# Editing a nanobody against ArsD

The target is ArsD, the arsenical resistance operon transcriptional repressor from Bacillota.

Target sequence: MENQTKTKIIVYGLKNDAPAQSGGCGCGPEGCGPQATMGEMYDEMVADLSGKMDNLEFEFIDVMENDLDDESEVVDLMKKEFPIPYVQINDKLRFYGGISSQAIYNDITKA

Starting nanobody, with residues numbered sequentially along the chain: QVQLQESGGGLVAAGGSLRLSCAASGNILSFQLVGWYRQAPGKERELVASIARRGYTDYADSVKGRFTISRDNAKNTVYLAMASLKPEDTAVYYCAALRPRRFGVVDLGGIEYDYWGQGTQVTVSS

All structures and outcomes here are computed predictions, and none has been confirmed by experiment.

## The loops facing Glu81, Gln21 and the target's strands

Trial 1. The binder's Arg54, in CDR2, rests against the target's Glu81 and forms a salt bridge with it. Is the interaction with the target likely to be reinforced by R54K?

Prediction: No, likely left as is. Lysine keeps the positive charge and still lies against Glu81, but the salt bridge disappears, suggesting that this pairing contributes little. The starting design remains the template, the best design so far, on which each edit is made.

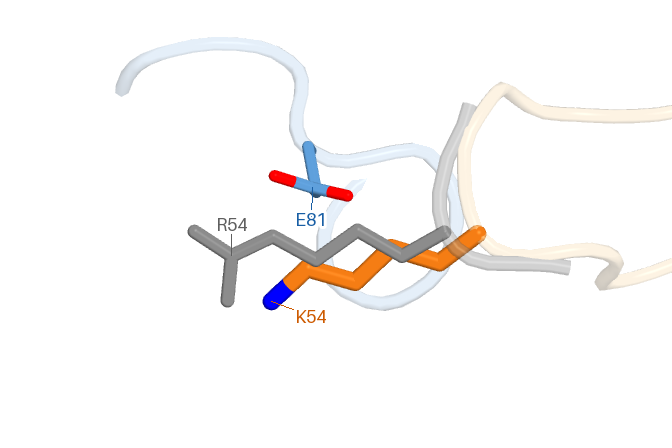
R54K beside the target's Glu81, with the old side chain gray, the new one orange and target residues blue. Only one of the repeated predictions is pictured each time, with dashes for its possible hydrogen bonds; the description keeps to bonds found in a majority of the models.

Trial 2. Arg102, in the binder's CDR3, lies against the target's loop residues Gln21 and Ser22. What's the binding outcome of R102T?

Prediction: An improvement. Threonine only grazes Gln21, and the binder shifts. Its Gln32 and Arg54 gain contacts with the target's Glu81, and its Val105 reaches Gly98, while its Phe103 and Gly104 give up contacts along Phe95 to Gly98. The shorter side chain may allow a better overall fit. R102T joins the template.

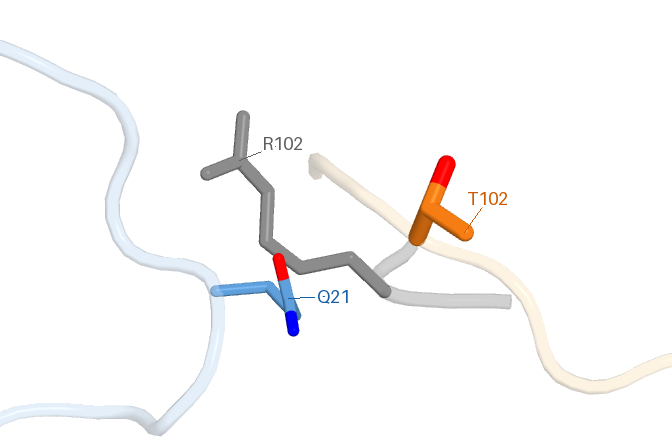
R102T near the target's Gln21, with the old binder laid onto the new pose.

Trial 3. The binder's Leu29, in CDR1, has no consistent contact with the target. Is L29S likely to make the binder stickier toward the target?

Prediction: No, likely less sticky. Serine makes no lasting contact either. The binder's Gln32 loses its packing against Glu81, while its Arg101 backbone gains a hydrogen bond to Gln21. These changes do not clearly explain the result, though leucine may support the shape of CDR1. Leu29 stays.

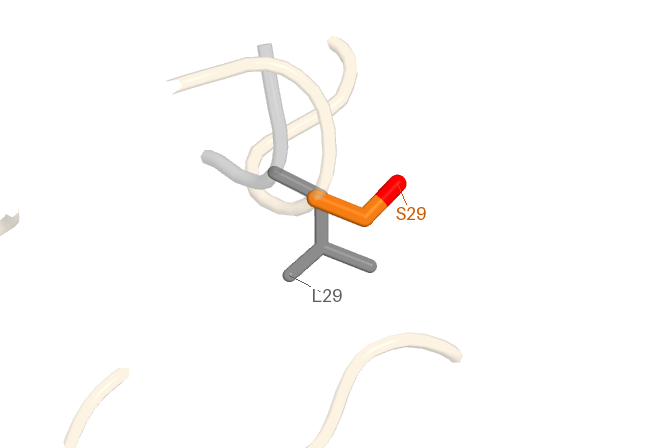
L29S, with no target residue close enough to be drawn.

Trial 4. In the template, CDR3's Leu108 nestles among the target's Leu77, Phe82 and strand residues Leu93 to Tyr96, with a backbone hydrogen bond to Arg94. Any binding penalty from L108F?

Prediction: Yes, a penalty. Phenylalanine merely brushes the target's Lys92, Arg94 and Lys110. The pose shifts, and the binder's Arg53 loses its salt bridge with Glu81. The rigid ring probably cannot fit where the branched leucine does, although both are hydrophobic. The template keeps Leu108.

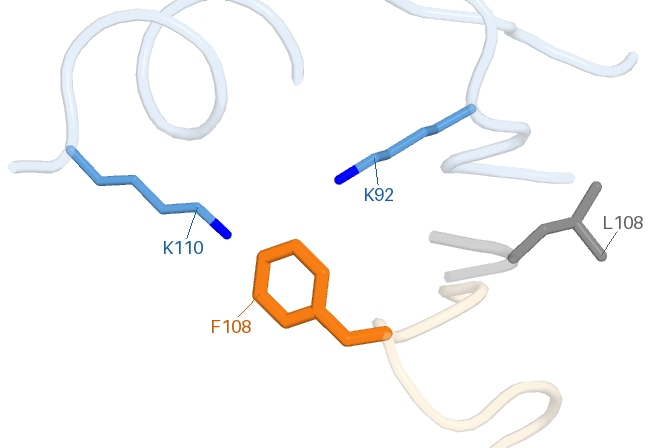
L108F with the target's Lys92 and Lys110, the old binder laid onto the new pose.

## Around Lys80 and Phe95

Trial 5. The binder's Ser50, in CDR2, makes only glancing contact with Lys80 on a target helix. Does S50E make the binder–target association less stable?

Prediction: No, association becomes more stable. Glutamate lies along Lys80 and forms a salt bridge with it. Its extra length and negative charge probably let it engage a lysine that serine could hardly reach. S50E is carried forward alongside R102T.

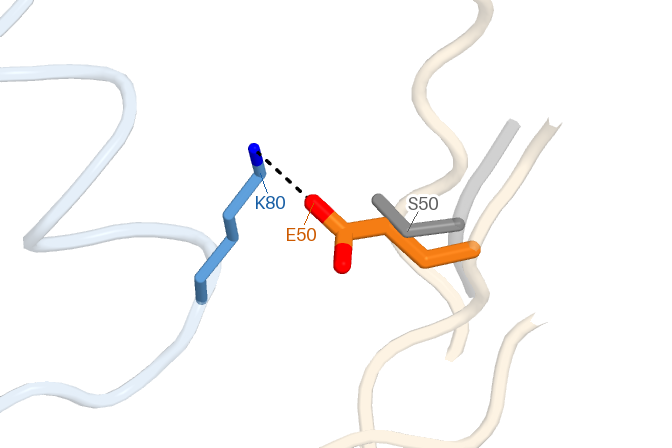
S50E beside the target's Lys80.

Trial 6. Asp107, in the binder's CDR3, sits against the target's Phe95. Does the D107N variant still hold onto the target as well as before?

Prediction: No, it holds on less well. Asparagine loses the Phe95 contact and only skims Arg94. The two side chains are nearly the same size, so the negative charge may matter, perhaps for positioning the loop, although the aspartate shows no salt bridge to the target. Asp107 is retained.

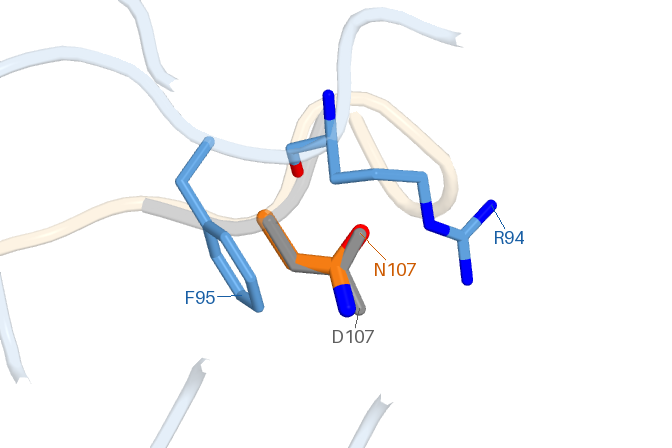
D107N with the target's Arg94 and Phe95.

Trial 7. The binder's Ala52, in CDR2, lies just within reach of the target's Lys79, Lys80 and Glu81. Is the interaction likely to be reinforced by A52W?

Prediction: No, likely undermined. Tryptophan presses against Lys80 and Phe82, but the binder moves. Its Gln32 loses its hold on Glu81 and its Leu33 leaves Lys80, despite gains for CDR3 along Tyr96 to Gly98. The large ring seems to make room for itself at the expense of CDR1. Ala52 stays.

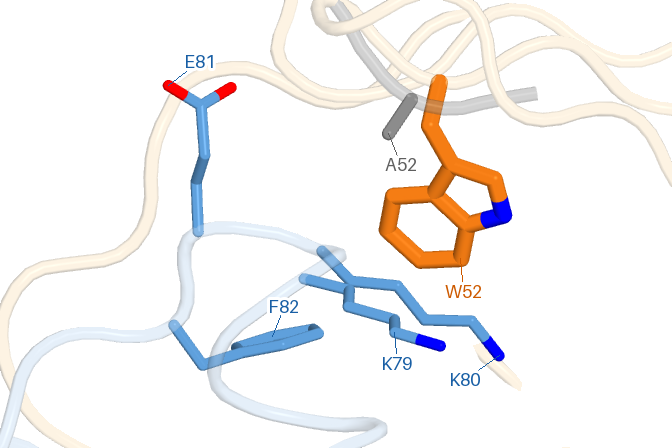
A52W with the target's Lys79, Lys80, Glu81 and Phe82.

Trial 8. Gln32, in the binder's CDR1, hydrogen-bonds to the backbone of the target's Lys80 and Glu81 and leans on Glu81 and Phe82. What's the binding outcome of Q32W?

Prediction: A large reduction. Tryptophan lies against the target's Pro83 and Tyr96 instead, and glutamine's hydrogen bonds vanish, as does the bond from the binder's Arg54 backbone to Glu81. Exposed backbone needs polar partners, and new ring contacts apparently cannot replace the amide. The edit is dropped.

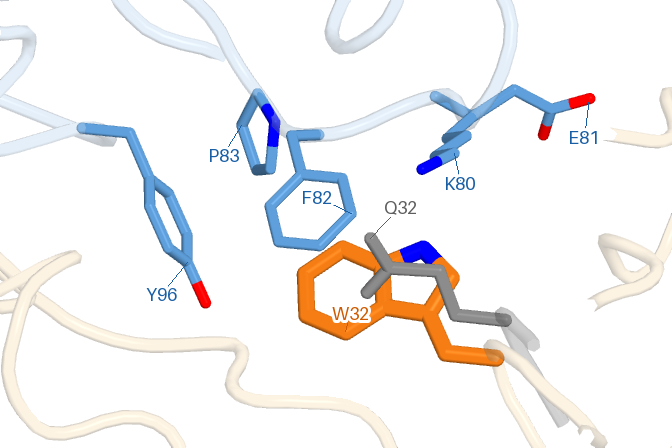
Q32W with the target's Lys80 through Pro83 and Tyr96.

Trial 9. Next along CDR1, the binder's Leu33 fits against the target's Lys80 and Phe82. Is L33F likely to make the binder stickier?

Prediction: No, likely far less sticky. Phenylalanine touches the same residues, but the binder's Glu50 no longer packs against Lys80, and its Leu98 loses Phe82. The ring probably crowds its neighbors, so keeping its own contacts is not enough. Leu33 remains in the template.

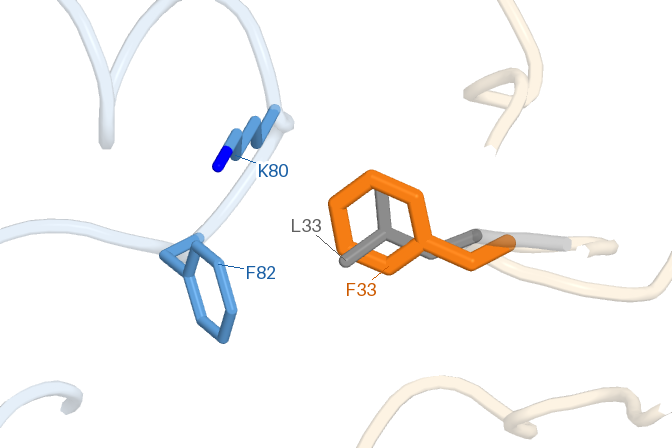
L33F against the target's Lys80 and Phe82.

## The Gln21 loop and the stretch from Asp76 to Phe82

Trial 10. The template's Thr102, in CDR3, only grazes the target's Gln21. Any binding penalty from T102M?

Prediction: Yes, a penalty. Methionine comes near the target's Ala20, Gln21, Ser22, Pro83, Tyr96 and Gly97 without settling against any of them. Since arginine also does less well than threonine, this position may prefer a compact side chain to a long, flexible one. Thr102 is kept.

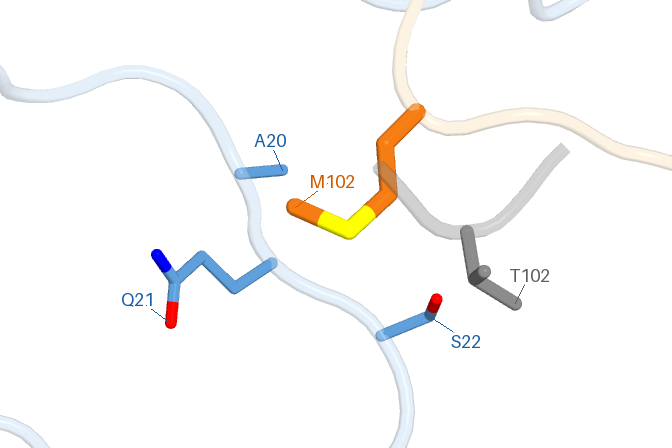
T102M near the target's Ala20, Gln21 and Ser22.

Trial 11. The binder's Gln32 bonds to the target backbone at Lys80 and Glu81 while resting against Glu81 and Phe82. Does Q32N make the association less stable?

Prediction: Yes, association becomes less stable. Asparagine keeps the hydrogen bonds but loses the packing. The binder's Arg54 also loses its backbone bond to Glu81, and its Asp58 stops packing against Lys80. The loss is milder than with tryptophan, suggesting that both the amide and its reach matter. Gln32 stays.

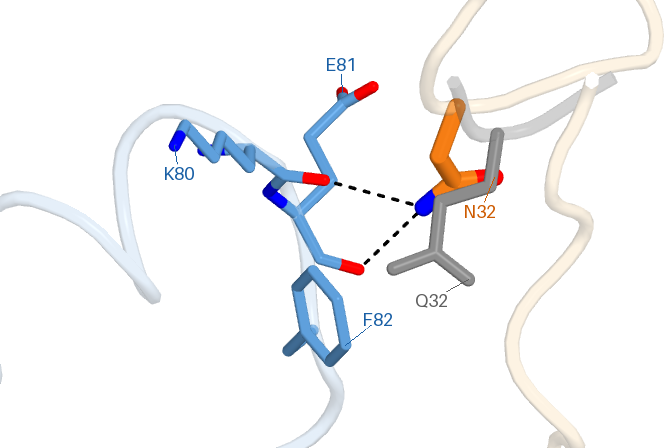
Q32N with the target's Lys80, Glu81 and Phe82.

Trial 12. Asp58, in the binder's CDR2, lies against the target's Lys80 and forms a salt bridge with it, but is also close to the like-charged Asp76. Does the D58R variant still hold on as well as before?

Prediction: No, it holds on much less well. Arginine pairs with Asp76 but puts positive charge beside Lys80. The pose shifts, and the binder's Val105 and Val106 lose contacts with Gly98, Ser100 and Tyr96. Complementing Lys80 appears more important than relieving repulsion from Asp76, though the added bulk may also contribute. Asp58 is retained.

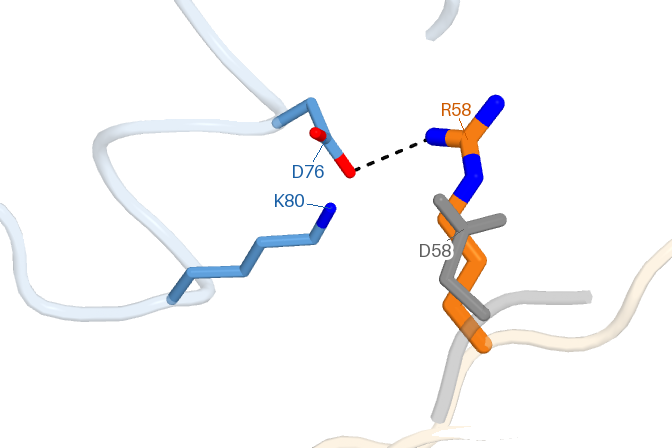
D58R with the target's Asp76 and Lys80.

Trial 13. The binder's Ala52 makes only faint contact with the target's Lys79, Lys80 and Glu81. Is the interaction likely to be reinforced by A52E?

Prediction: No, likely severely undermined. No reliable binding pose emerges, so there are no contacts to interpret. Glutamate could in principle pair with the lysines, but it also adds bulk near the acidic Glu81. Together with the tryptophan result, this suggests that space is tight. The template is unchanged.

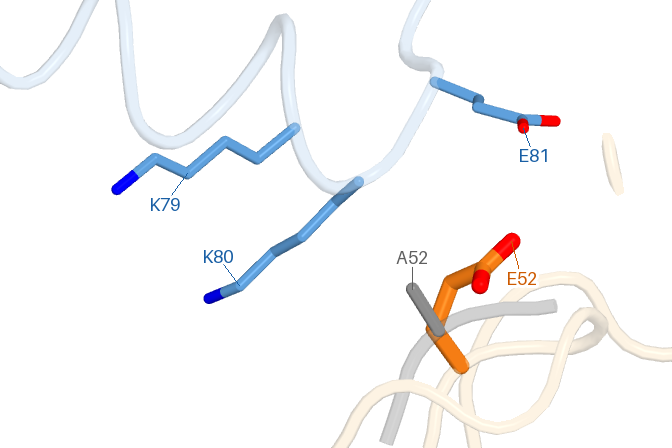
A52E with the target's Lys79, Lys80 and Glu81.

Trial 14. Gly104, in the binder's CDR3, passes lightly over the target's Tyr96, Gly97 and Gly98. What's the binding outcome of G104N?

Prediction: No meaningful shift. Asparagine forms a backbone-to-backbone hydrogen bond with Gly98. The binder's Arg101 backbone gains a bond to Gln21, while its Ile111 loses Phe82. The gains and loss may offset one another, and the position seems to tolerate a small polar side chain. The template keeps glycine.

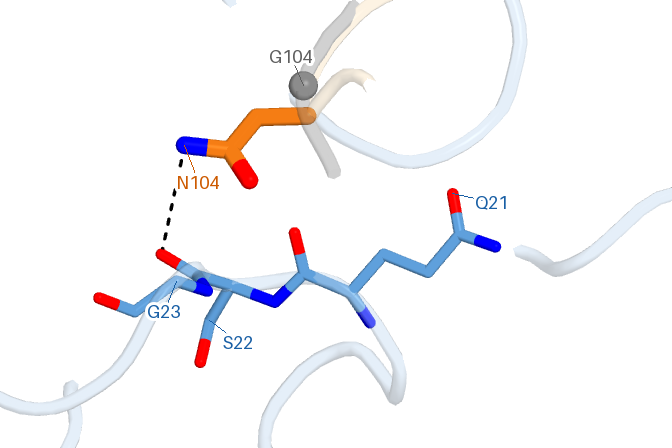
G104N near the target's Gln21, Ser22 and Gly23.

## The aromatic surface and the neighboring helix

Trial 15. Ile111, in the binder's CDR3, rests against the target's Phe82 and Tyr96. Is I111L likely to make the binder stickier?

Prediction: Yes, likely stickier. Leucine keeps only the Phe82 contact, and the binder's Gly104 gains a backbone hydrogen bond with Ser22. Its Gln32 stops packing against Glu81, and its Leu108 against Phe95. Moving the side chain's branch point may let CDR3 settle better, but the contacts alone do not explain the gain. I111L joins R102T and S50E in the template.

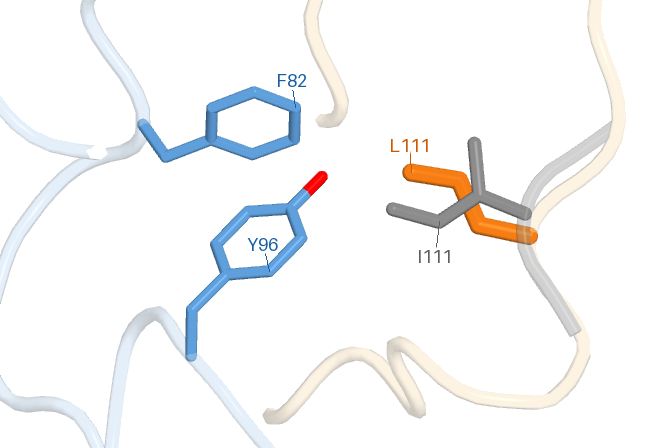
I111L with the target's Phe82 and Tyr96.

Trial 16. The binder's Val105, in CDR3, is tucked among the target's Gly24, Phe95, Gly98, Ile99 and Ser100. Any binding penalty from V105N?

Prediction: Yes, a penalty. Asparagine retains only Phe95. The binder shifts, its Gly104 loses backbone bonds to Gln21 and Ser22, and its Arg54 loses the backbone bond to Glu81. A polar amide probably suits this snug site less well than a small nonpolar group. Val105 stays.

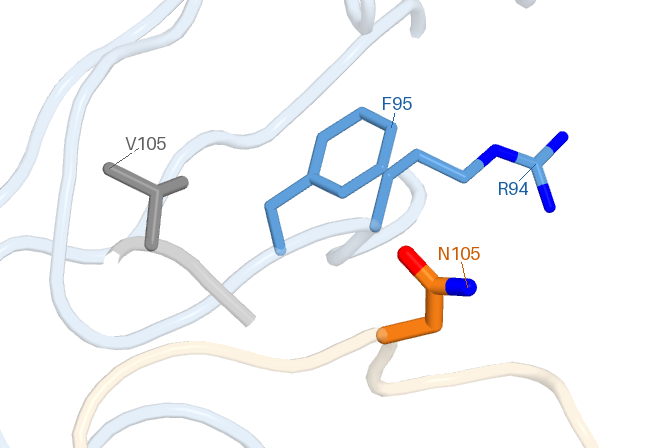
V105N with the target's Arg94 and Phe95, the old binder laid onto the new pose.

Trial 17. In CDR2, the binder's Ala52 still just brushes the target's Lys79, Lys80 and Glu81. Does A52K make the association less stable?

Prediction: Yes, association becomes much less stable. Lysine reaches Glu81 without forming a salt bridge, and the pose changes. The binder's Leu33 loses Phe82, and its Glu50 stops packing against Lys80. Aromatic, acidic and basic replacements all fare worse than alanine, which points to size as the shared problem. The edit is discarded.

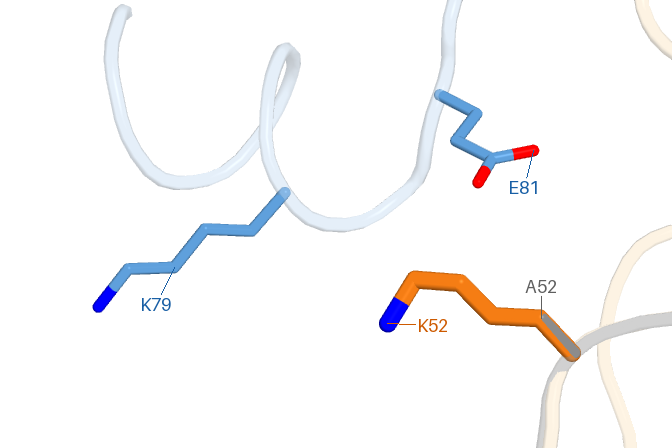
A52K with the target's Lys79 and Glu81, the old binder laid onto the new pose.

Trial 18. Leu33, in the binder's CDR1, lies against the target's Lys80 and Phe82. Does the L33Y variant still hold on as well as before?

Prediction: No, it holds on far less well. The complex cannot be modelled with confidence, so the cause is uncertain. Phenylalanine's similar result suggests that an aromatic ring fits poorly here, with or without a hydroxyl. Leucine is kept.

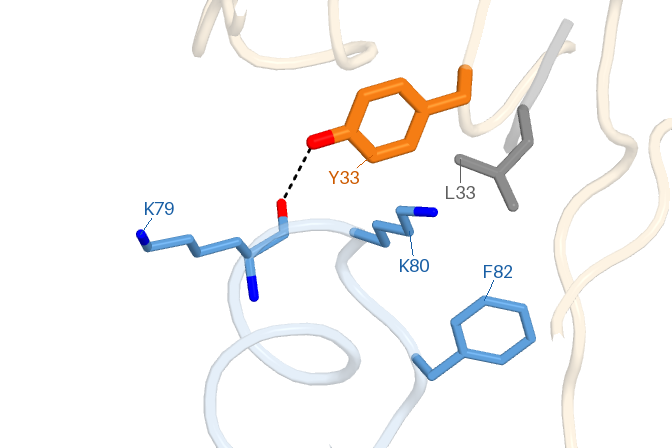
L33Y with the target's Lys79, Lys80 and Phe82.

Trial 19. The binder's Leu108 contacts the target's Leu77, Phe82, Leu93, Arg94 and Tyr96, and its backbone bonds to Arg94. Is the interaction likely to be reinforced by L108N?

Prediction: No, likely undermined. Asparagine only skims Lys92 and Arg94. The pose shifts, bringing the binder's Glu50 near the like-charged Asp76 and breaking Gly104's bonds to Gln21 and Ser22. Since both a polar amide and a larger ring lose this site, it probably needs leucine's shape as well as its nonpolar character. Leu108 stays.

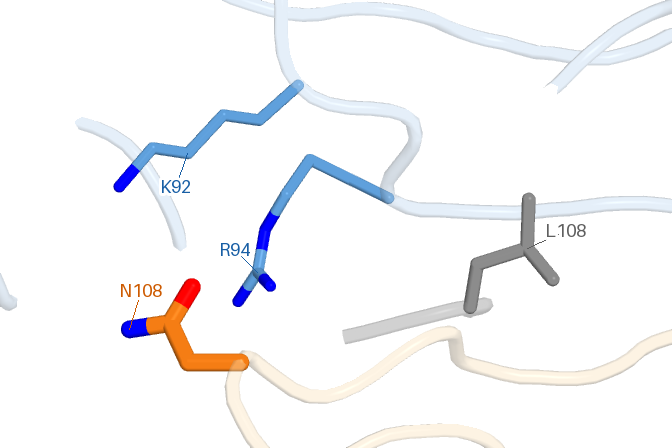
L108N with the target's Lys92 and Arg94, the old binder laid onto the new pose.

## What ArsD wants from a binder

The best design carries S50E, R102T and I111L. It is predicted to bind far better than the starting nanobody, and its interface is modelled with confidence.

Final sequence: QVQLQESGGGLVAAGGSLRLSCAASGNILSFQLVGWYRQAPGKERELVAEIARRGYTDYADSVKGRFTISRDNAKNTVYLAMASLKPEDTAVYYCAALRPRTFGVVDLGGLEYDYWGQGTQVTVSS

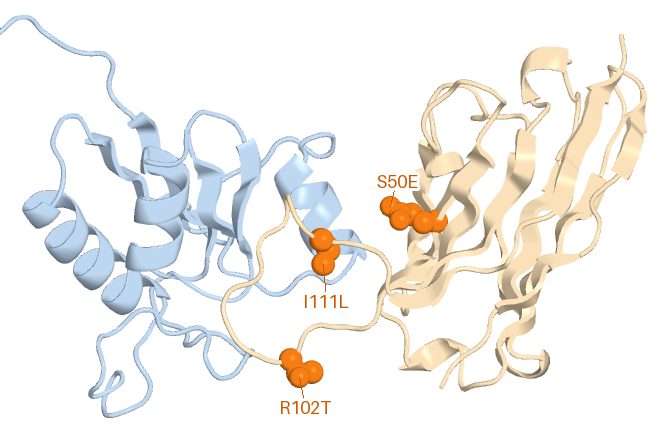
The final complex, with the target pale blue, the binder pale orange and the side chains that differ from the start as orange spheres.

Around the target's Lys80, the predictions favor acidic partners at binder positions 50 and 58, leucine at 33 and a small alanine at 52. Glutamine at 32 supplies hydrogen bonds to the backbone of Lys80 and Glu81. The salt bridge from the binder's Arg54 to Glu81 appears dispensable.

Across the target's Phe82 and the stretch from Leu93 to Ser100, they favor aliphatic side chains in CDR3: Val105, Leu108 and Leu111. Backbone bonds from the binder's Val106 and Leu108 to Tyr96 and Arg94 accompany this packing. Aspartate is preferred to asparagine at 107, and compact threonine does best of the residues tried at 102. The binder's Tyr56 and Leu98 also contact the target, but their roles are untested.

The predictions argue against aromatic rings at binder positions 32, 33 and 108, larger side chains at 52, arginine at 58, and asparagine at 32, 105 or 108. They also favor keeping Leu29, even though it makes no steady contact with the target.